A nanobody against the mRNA interferase toxin YafQ

The nanobody covers a mostly helical surface near the N-terminus of YafQ, a bacterial toxin that cleaves mRNA. Basic side chains line one side of this surface, and aromatic and aliphatic ones lie beside them, along with an aspartate. Every structure and every change in binding described here is computed rather than measured.

The target sequence is: MLALVWSRRFKKDYARCLSQGKDMRTLDTLLSLLMNAKPLPPQYTDHPLKGEWAHYRDAHIEFDWILIYRIDRESKSLLLAALGSHSEIL

The starting nanobody is: QVQLQESGGGVVGPGGSLRLACAFSGRSVSEFDAAWFRQTPGEERDFVAAIFYDDDFESYGDFVEGRFTITRDNAKNTVNLQMNFLKPEDTADYYCAALDISRNGTLYTYWGQGTQVTVSS

The two are predicted to dock like this:
Amino acid sequence: MLALVWSRRFKKDYARCLSQGKDMRTLDTLLSLLMNAKPLPPQYTDHPLKGEWAHYRDAHIEFDWILIYRIDRESKSLLLAALGSHSEIL
Amino acid sequence: QVQLQESGGGVVGPGGSLRLACAFSGRSVSEFDAAWFRQTPGEERDFVAAIFYDDDFESYGDFVEGRFTITRDNAKNTVNLQMNFLKPEDTADYYCAALDISRNGTLYTYWGQGTQVTVSS
Repeated sequence: MLALVWSRRFKKDYARCLSQGKDMRTLDTLLSLLMNAKPLPPQYTDHPLKGEWAHYRDAHIEFDWILIYRIDRESKSLLLAALGSHSEIL
Repeated sequence: QVQLQESGGGVVGPGGSLRLACAFSGRSVSEFDAAWFRQTPGEERDFVAAIFYDDDFESYGDFVEGRFTITRDNAKNTVNLQMNFLKPEDTADYYCAALDISRNGTLYTYWGQGTQVTVSS
């Protein structure tokens, strides 16, 4: 099971999402799948990013609420890089 | 098992200050990310402030506008909220919450019972 690693950017984004009243249970559902190396159901539209976010992936928790993350196999960690809408992050 | 107990609420005039404390018992405050939330009757809880165990990074809700400061006191085993320049719209029940850093999730799972803050002329 991968260990969660919170980036400083993610901590800021997380606080913003809390202020917006987002349902963090839906985020934890996605994280549980990722931490246990489970296949993501298609509705997450999980895909790799390019450019400045190369090596990161984008998974949609719901419409226009996305998690930017990276898996580090060496350290067995799930790095939480950003959280929010496309306009807030990309 | 950890228990959280808030204190320091009360009645204060506009522009006044209050200091809330959240006492941890059973386990060390250093084992947790912590936060303050507030709630008015009939509404959902609003995020006020959070502090993260590993770097003491602080985050605040937009309405705070630099008026509140969250701190952790390992010696007293507390998380505190200094509230300055209080406004009538800050009137609410204030709740302390904690997330165990060994848990594999983002939900605050331990909650205090709340302390009332009333800002009135």

Residues are numbered sequentially along each chain, without an antibody numbering scheme. In the starting model, the binder's CDR2 loop meets the target's Arg8, Lys11 and Lys12, while CDR3 lies against Trp6, Tyr14 and the helix running from Met24 to Asp28. The binder's framework residue Phe47 rests on target Ala15, Leu18 and Ser19. Each mutant is made from, and compared with, the best design so far, called the template. All mutations are in the binder.

What does Thr106→Gln do in CDR3? Predicted binding is greatly reduced. The threonine packs against target Trp6, Tyr14 and Leu27, hydrogen-bonds through its backbone to Tyr14 and Asp28, and adds a side-chain bond to Asp28. The mutant cannot be placed reliably, perhaps because a long, polar glutamine fits poorly among these close neighbors.

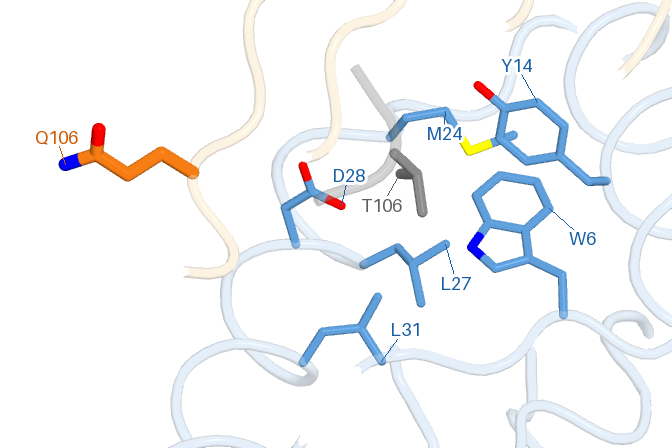
Thr106→Gln overlaid on the template's pose near target Trp6, Tyr14 and Asp28, with the old side chain gray, the new one orange and target residues blue. Each close-up shows one of several predicted models, with close polar atoms joined by dashes; some don't hold up in repeat predictions, and the text doesn't count them.

How do Asp55→Leu and Phe57→Ile fare together in CDR2? Predicted affinity is much lower. Asp55 forms salt bridges with target Arg8 and Lys11, and Phe57 lies against both of these and Lys12. No dependable binding mode emerges for the mutant. Leucine cannot pair with a positive charge, a plausible cause, although the two mutations are not separated here.

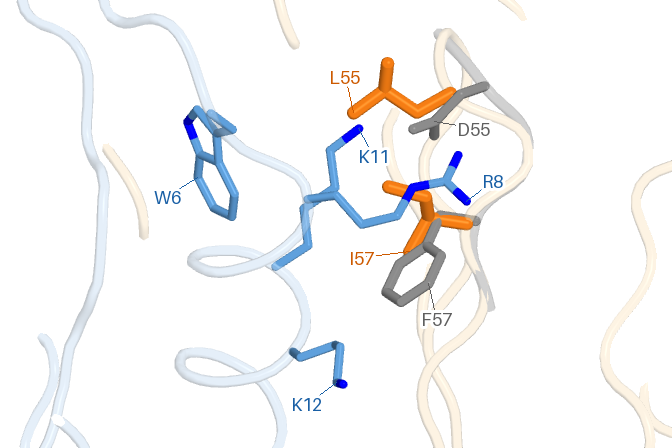
Asp55→Leu and Phe57→Ile overlaid on the template's pose, with target Arg8, Lys11 and Lys12.

What about Asp55→Ser with Phe57→Leu? Predicted binding is again sharply reduced. Leu57 keeps the phenylalanine's contacts with target Arg8, Lys11 and Lys12, but Ser55 only grazes the two residues that the aspartate bridged. Farther away, the binder's Thr106 loses its packing against target Leu27. The contacts suggest that the missing charge is the larger problem.

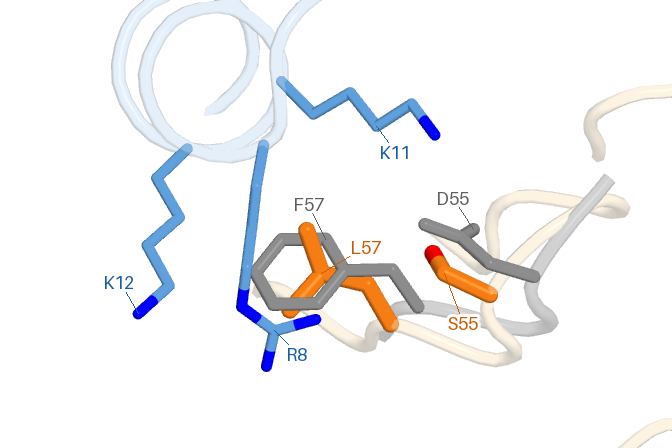
Asp55→Ser and Phe57→Leu beside target Arg8, Lys11 and Lys12.

How does CDR3 respond to Asn104→Asp and Tyr108→Phe? The predicted affinity is far lower. Asn104 makes only glancing contact with target Met1, Leu4 and Met35, while Tyr108 packs against target Tyr14. The mutant's position is uncertain, and the old contacts do not say whether the added charge or the lost hydroxyl matters more.

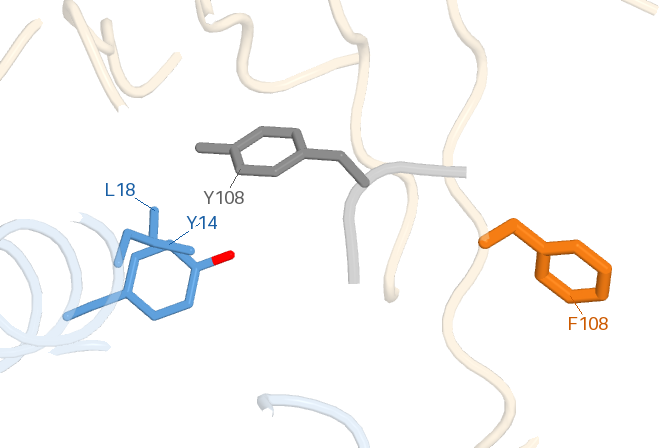
Tyr108→Phe overlaid on the template's pose, with target Tyr14 and Leu18.

What follows from Leu107→His and Tyr108→Trp? Predicted binding is reduced. Leu107 touches target Met24, Arg25 and Asp28 and makes a backbone hydrogen bond to Asp28, whereas histidine keeps only the Arg25 contact. Trp108 still rests on target Tyr14 and gains a hydrogen bond to it. That gain apparently fails to offset the losses next door.

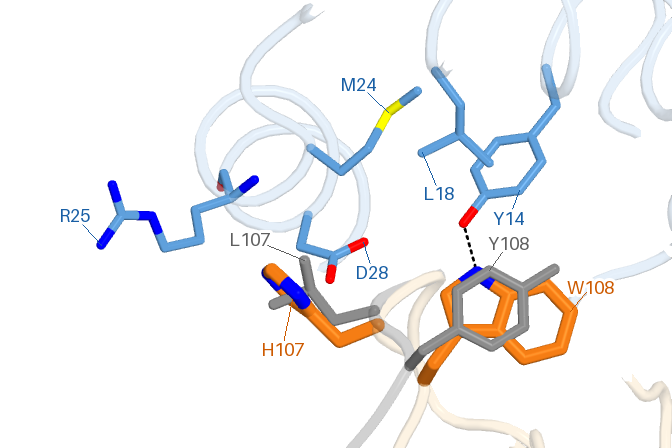
Leu107→His and Tyr108→Trp with target Tyr14, Met24, Arg25 and Asp28.

What is the effect of Thr106→Ser? Predicted affinity is much lower, and the model finds no convincing placement. Serine retains the hydroxyl that could bond to target Asp28 but lacks threonine's methyl group. The inference is that filling the space near target Trp6 and Leu27 matters, and that a hydroxyl alone is not enough.

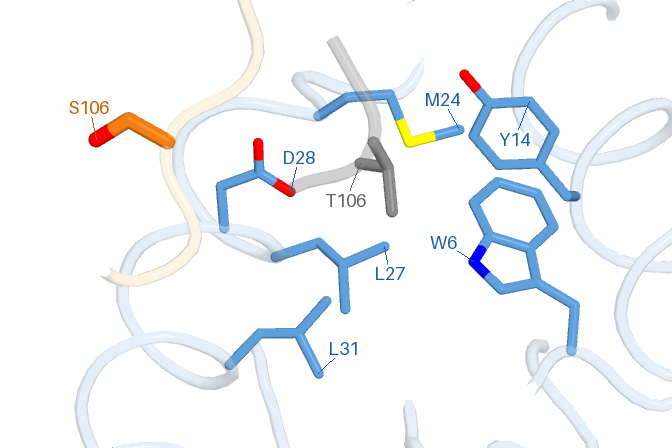
Thr106→Ser overlaid on the template's pose, with target Trp6, Tyr14, Leu27 and Asp28.

How does Ser59→Asp behave in CDR2? It greatly reduces predicted binding. Ser59 only brushes target Lys11, Lys12 and Ala15. An acid near two lysines might seem attractive, yet the mutant has no well-defined binding mode. The contacts do not explain why, but nearby positive charge evidently does not guarantee a useful salt bridge.

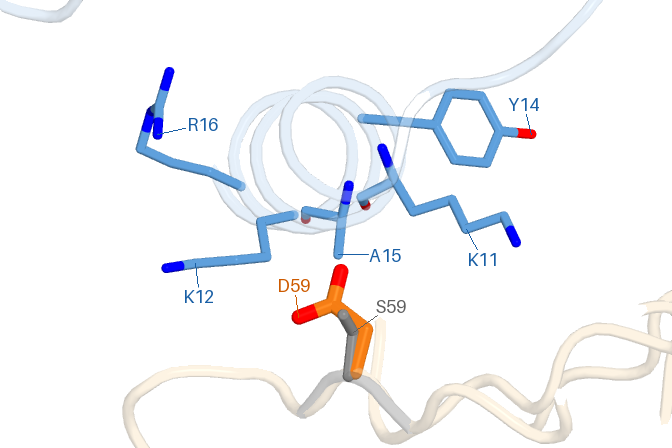
Ser59→Asp overlaid on the template's pose, with target Lys11, Lys12 and Ala15.

What does Asp55→Ser do alone? Predicted affinity is far lower. A short, neutral serine cannot replace the salt bridges to target Arg8 and Lys11, and the complex is no longer modelled with confidence. This mutation is therefore sufficient for a large loss, with no change at binder position 57.

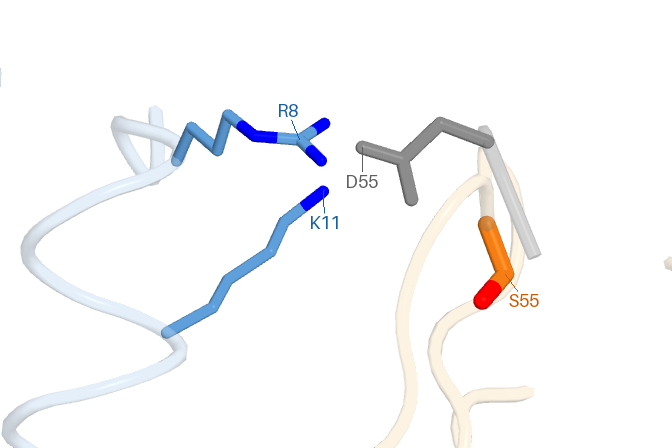
Asp55→Ser beside target Arg8 and Lys11.

How do Leu99→Tyr and Leu107→Ile perform in CDR3? Together they leave predicted binding strongly reduced, with no trustworthy placement. Leu99 sits against target Trp6, where a tyrosine ring may be too bulky. Isoleucine branches closer to the backbone than leucine and could disturb the fit against target Met24, Arg25 and Asp28. Either could be responsible.

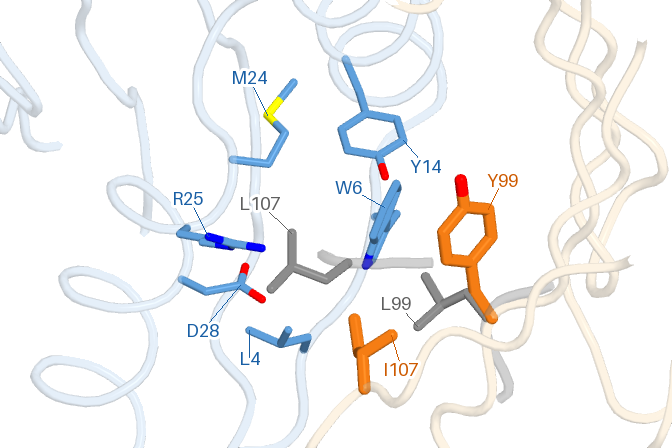
Leu99→Tyr and Leu107→Ile overlaid on the template's pose, with target Trp6, Met24, Arg25 and Asp28.

And Leu99→Phe with Leu107→Val? Predicted affinity is likewise much lower, and the binding mode is unresolved. This pair again puts a ring beside target Trp6 and an early-branching side chain beside target Met24. Both new residues are hydrophobic, so shape seems to count at one or both positions.

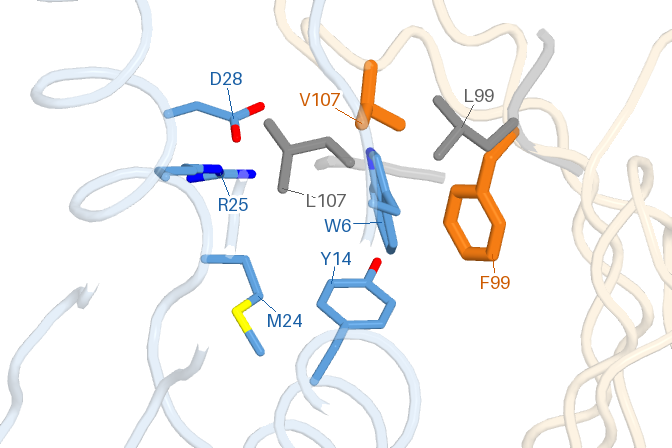
Leu99→Phe and Leu107→Val overlaid on the template's pose, with target Trp6, Met24, Arg25 and Asp28.

What happens with Gly105→Lys and Leu107→Lys in CDR3? Predicted binding is heavily reduced. Gly105 lies lightly against target Leu4, Trp6 and Asp28. Either lysine might in principle pair with Asp28, but no reliable arrangement is found. Two long, charged side chains may be hard to accommodate, especially with target Arg25 next to position 107.

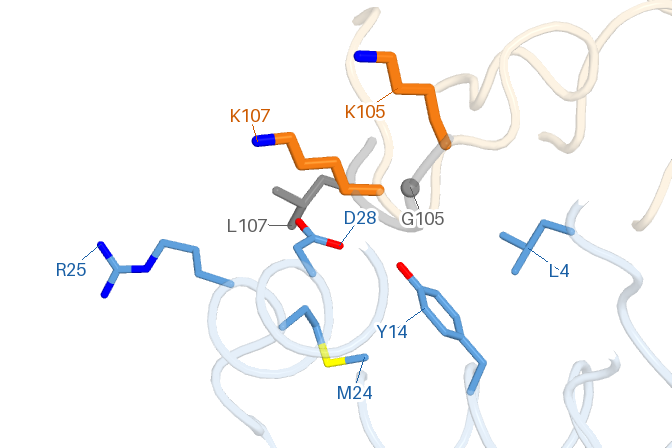
Gly105→Lys and Leu107→Lys with target Leu4, Met24, Arg25 and Asp28.

How does CDR2 take Asp54→Trp and Phe57→Asp? The predicted affinity is far lower, and the model cannot settle the binder on the target. The pair removes Asp54's salt bridge to target Lys11 and the ring that covers Arg8, Lys11 and Lys12. The loop keeps its net charge, which suggests that the placement of acid and hydrophobe matters.

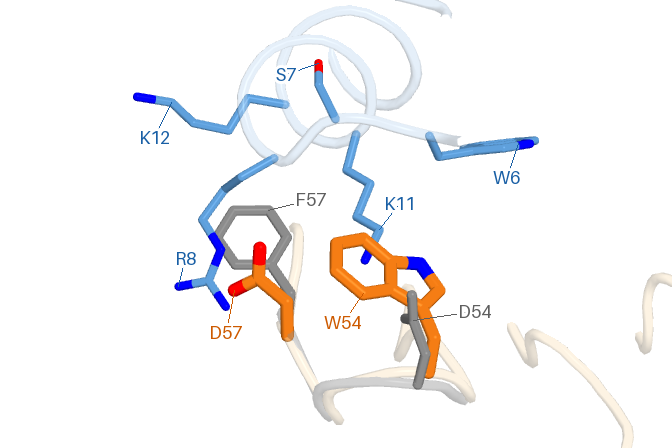
Asp54→Trp and Phe57→Asp overlaid on the template's pose, with target Arg8, Lys11 and Lys12.

What does Thr106→Val do? Predicted binding is improved, and this mutant becomes the template. Valine has threonine's shape, with a methyl in place of the hydroxyl. It gives up the side-chain bond to target Asp28 and the packing on Tyr14, but keeps both backbone bonds and packs against Trp6, Leu27, Asp28 and Leu31. The binder's Asn104 also gains a hydrogen bond to the backbone of target Leu4. Taken with glutamine and serine, this suggests a pocket that prefers a compact, branched, nonpolar residue.

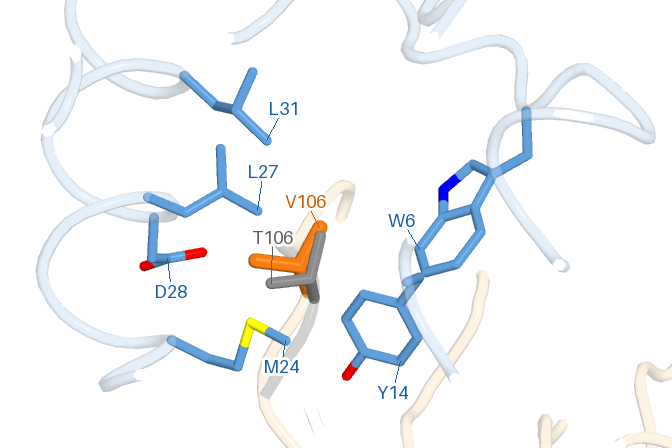
Thr106→Val among target Trp6, Tyr14, Leu27, Asp28 and Leu31.

How do Phe57→Leu and Gly105→Thr fare on this template? Predicted affinity is higher, and both mutations are carried forward. Leu57 covers the same target residues as the phenylalanine, Arg8, Lys11 and Lys12. Thr105 turns a faint contact into a hydrogen bond with target Asp28, perhaps replacing the one given up at position 106. Neither mutation is tested alone, so the gain belongs to the pair.

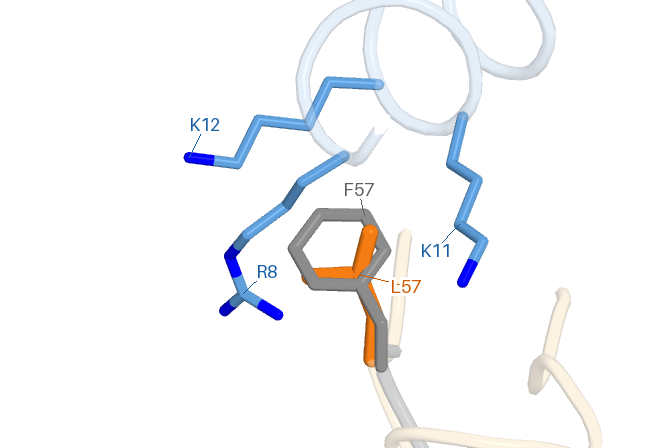
Phe57→Leu against target Arg8, Lys11 and Lys12.

What comes of Phe52→Pro and Ser59→Glu in CDR2? Predicted binding is greatly reduced. Phe52 packs against target Trp6 and Lys11, while proline scarcely reaches Lys11. Glu59 lies more firmly against target Lys12 and Ala15 than serine does, but forms no salt bridge. The binder's Asp55 and Leu57 lose their hold on Lys11, and Val106 loses its backbone bond to Asp28, suggesting that the disturbance spreads across the interface.

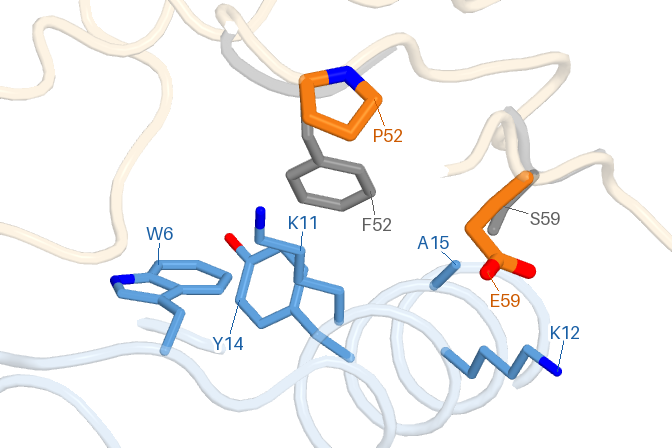
Phe52→Pro and Ser59→Glu with target Trp6, Lys11, Lys12 and Ala15.

What is the effect of Asp33→Asn in CDR1? Predicted binding is essentially unchanged, and the template stays as it is. Asp33 has no steady contact with the target, and asparagine only skims target Trp6, so this position probably contributes little.

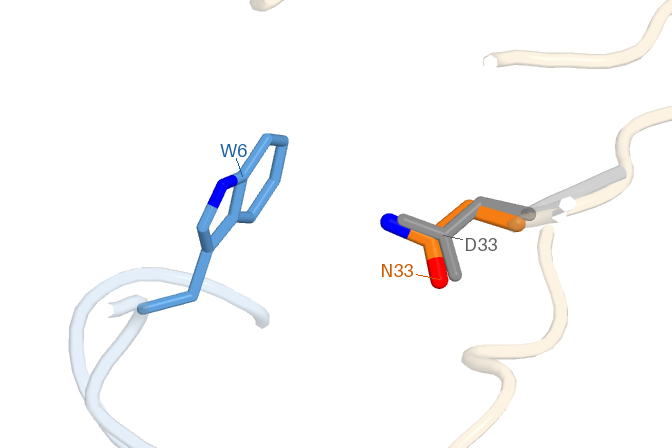
Asp33→Asn near target Trp6.

The best design overall carries Phe57→Leu, Gly105→Thr and Thr106→Val. Its interface is modelled with confidence, and its predicted affinity is much higher than that of the starting nanobody.

Its sequence is: QVQLQESGGGVVGPGGSLRLACAFSGRSVSEFDAAWFRQTPGEERDFVAAIFYDDDLESYGDFVEGRFTITRDNAKNTVNLQMNFLKPEDTADYYCAALDISRNTVLYTYWGQGTQVTVSS

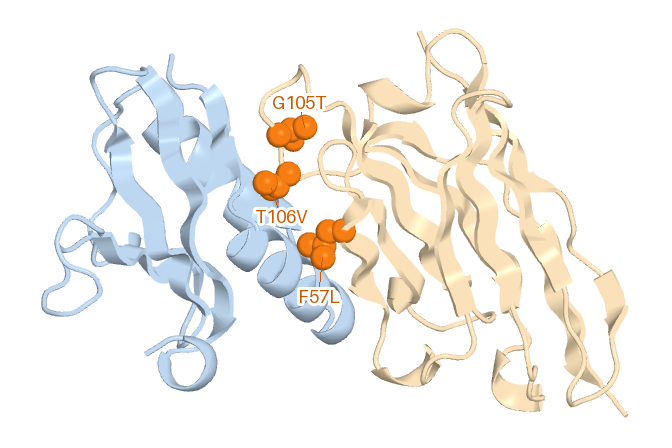
The final complex, with the target pale blue, the binder pale orange and side chains that differ from the start as orange spheres.

Against YafQ's basic patch of Arg8, Lys11 and Lys12, the predictions favor an aspartate at binder position 55 and a hydrophobic cover, such as leucine, at 57. The best design also keeps Asp54 for its salt bridge to Lys11 and Phe52 against Trp6, though neither is tested alone. In CDR3, the predictions favor valine at 106, seated among target Trp6, Leu27 and Leu31, with Thr105 bonding to Asp28. Leu99, Leu107 and Tyr108 supply the surrounding packing, Asn104 bonds to the backbone of target Leu2 and Leu4, and framework Phe37 and Phe47 cover target Leu18.

The predictions argue against removing the charge at 55, placing serine or glutamine at 106, or adding an acid at 59. On the weaker evidence of paired mutations, they also disfavor rings at 99, proline at 52 and replacing the leucine at 107.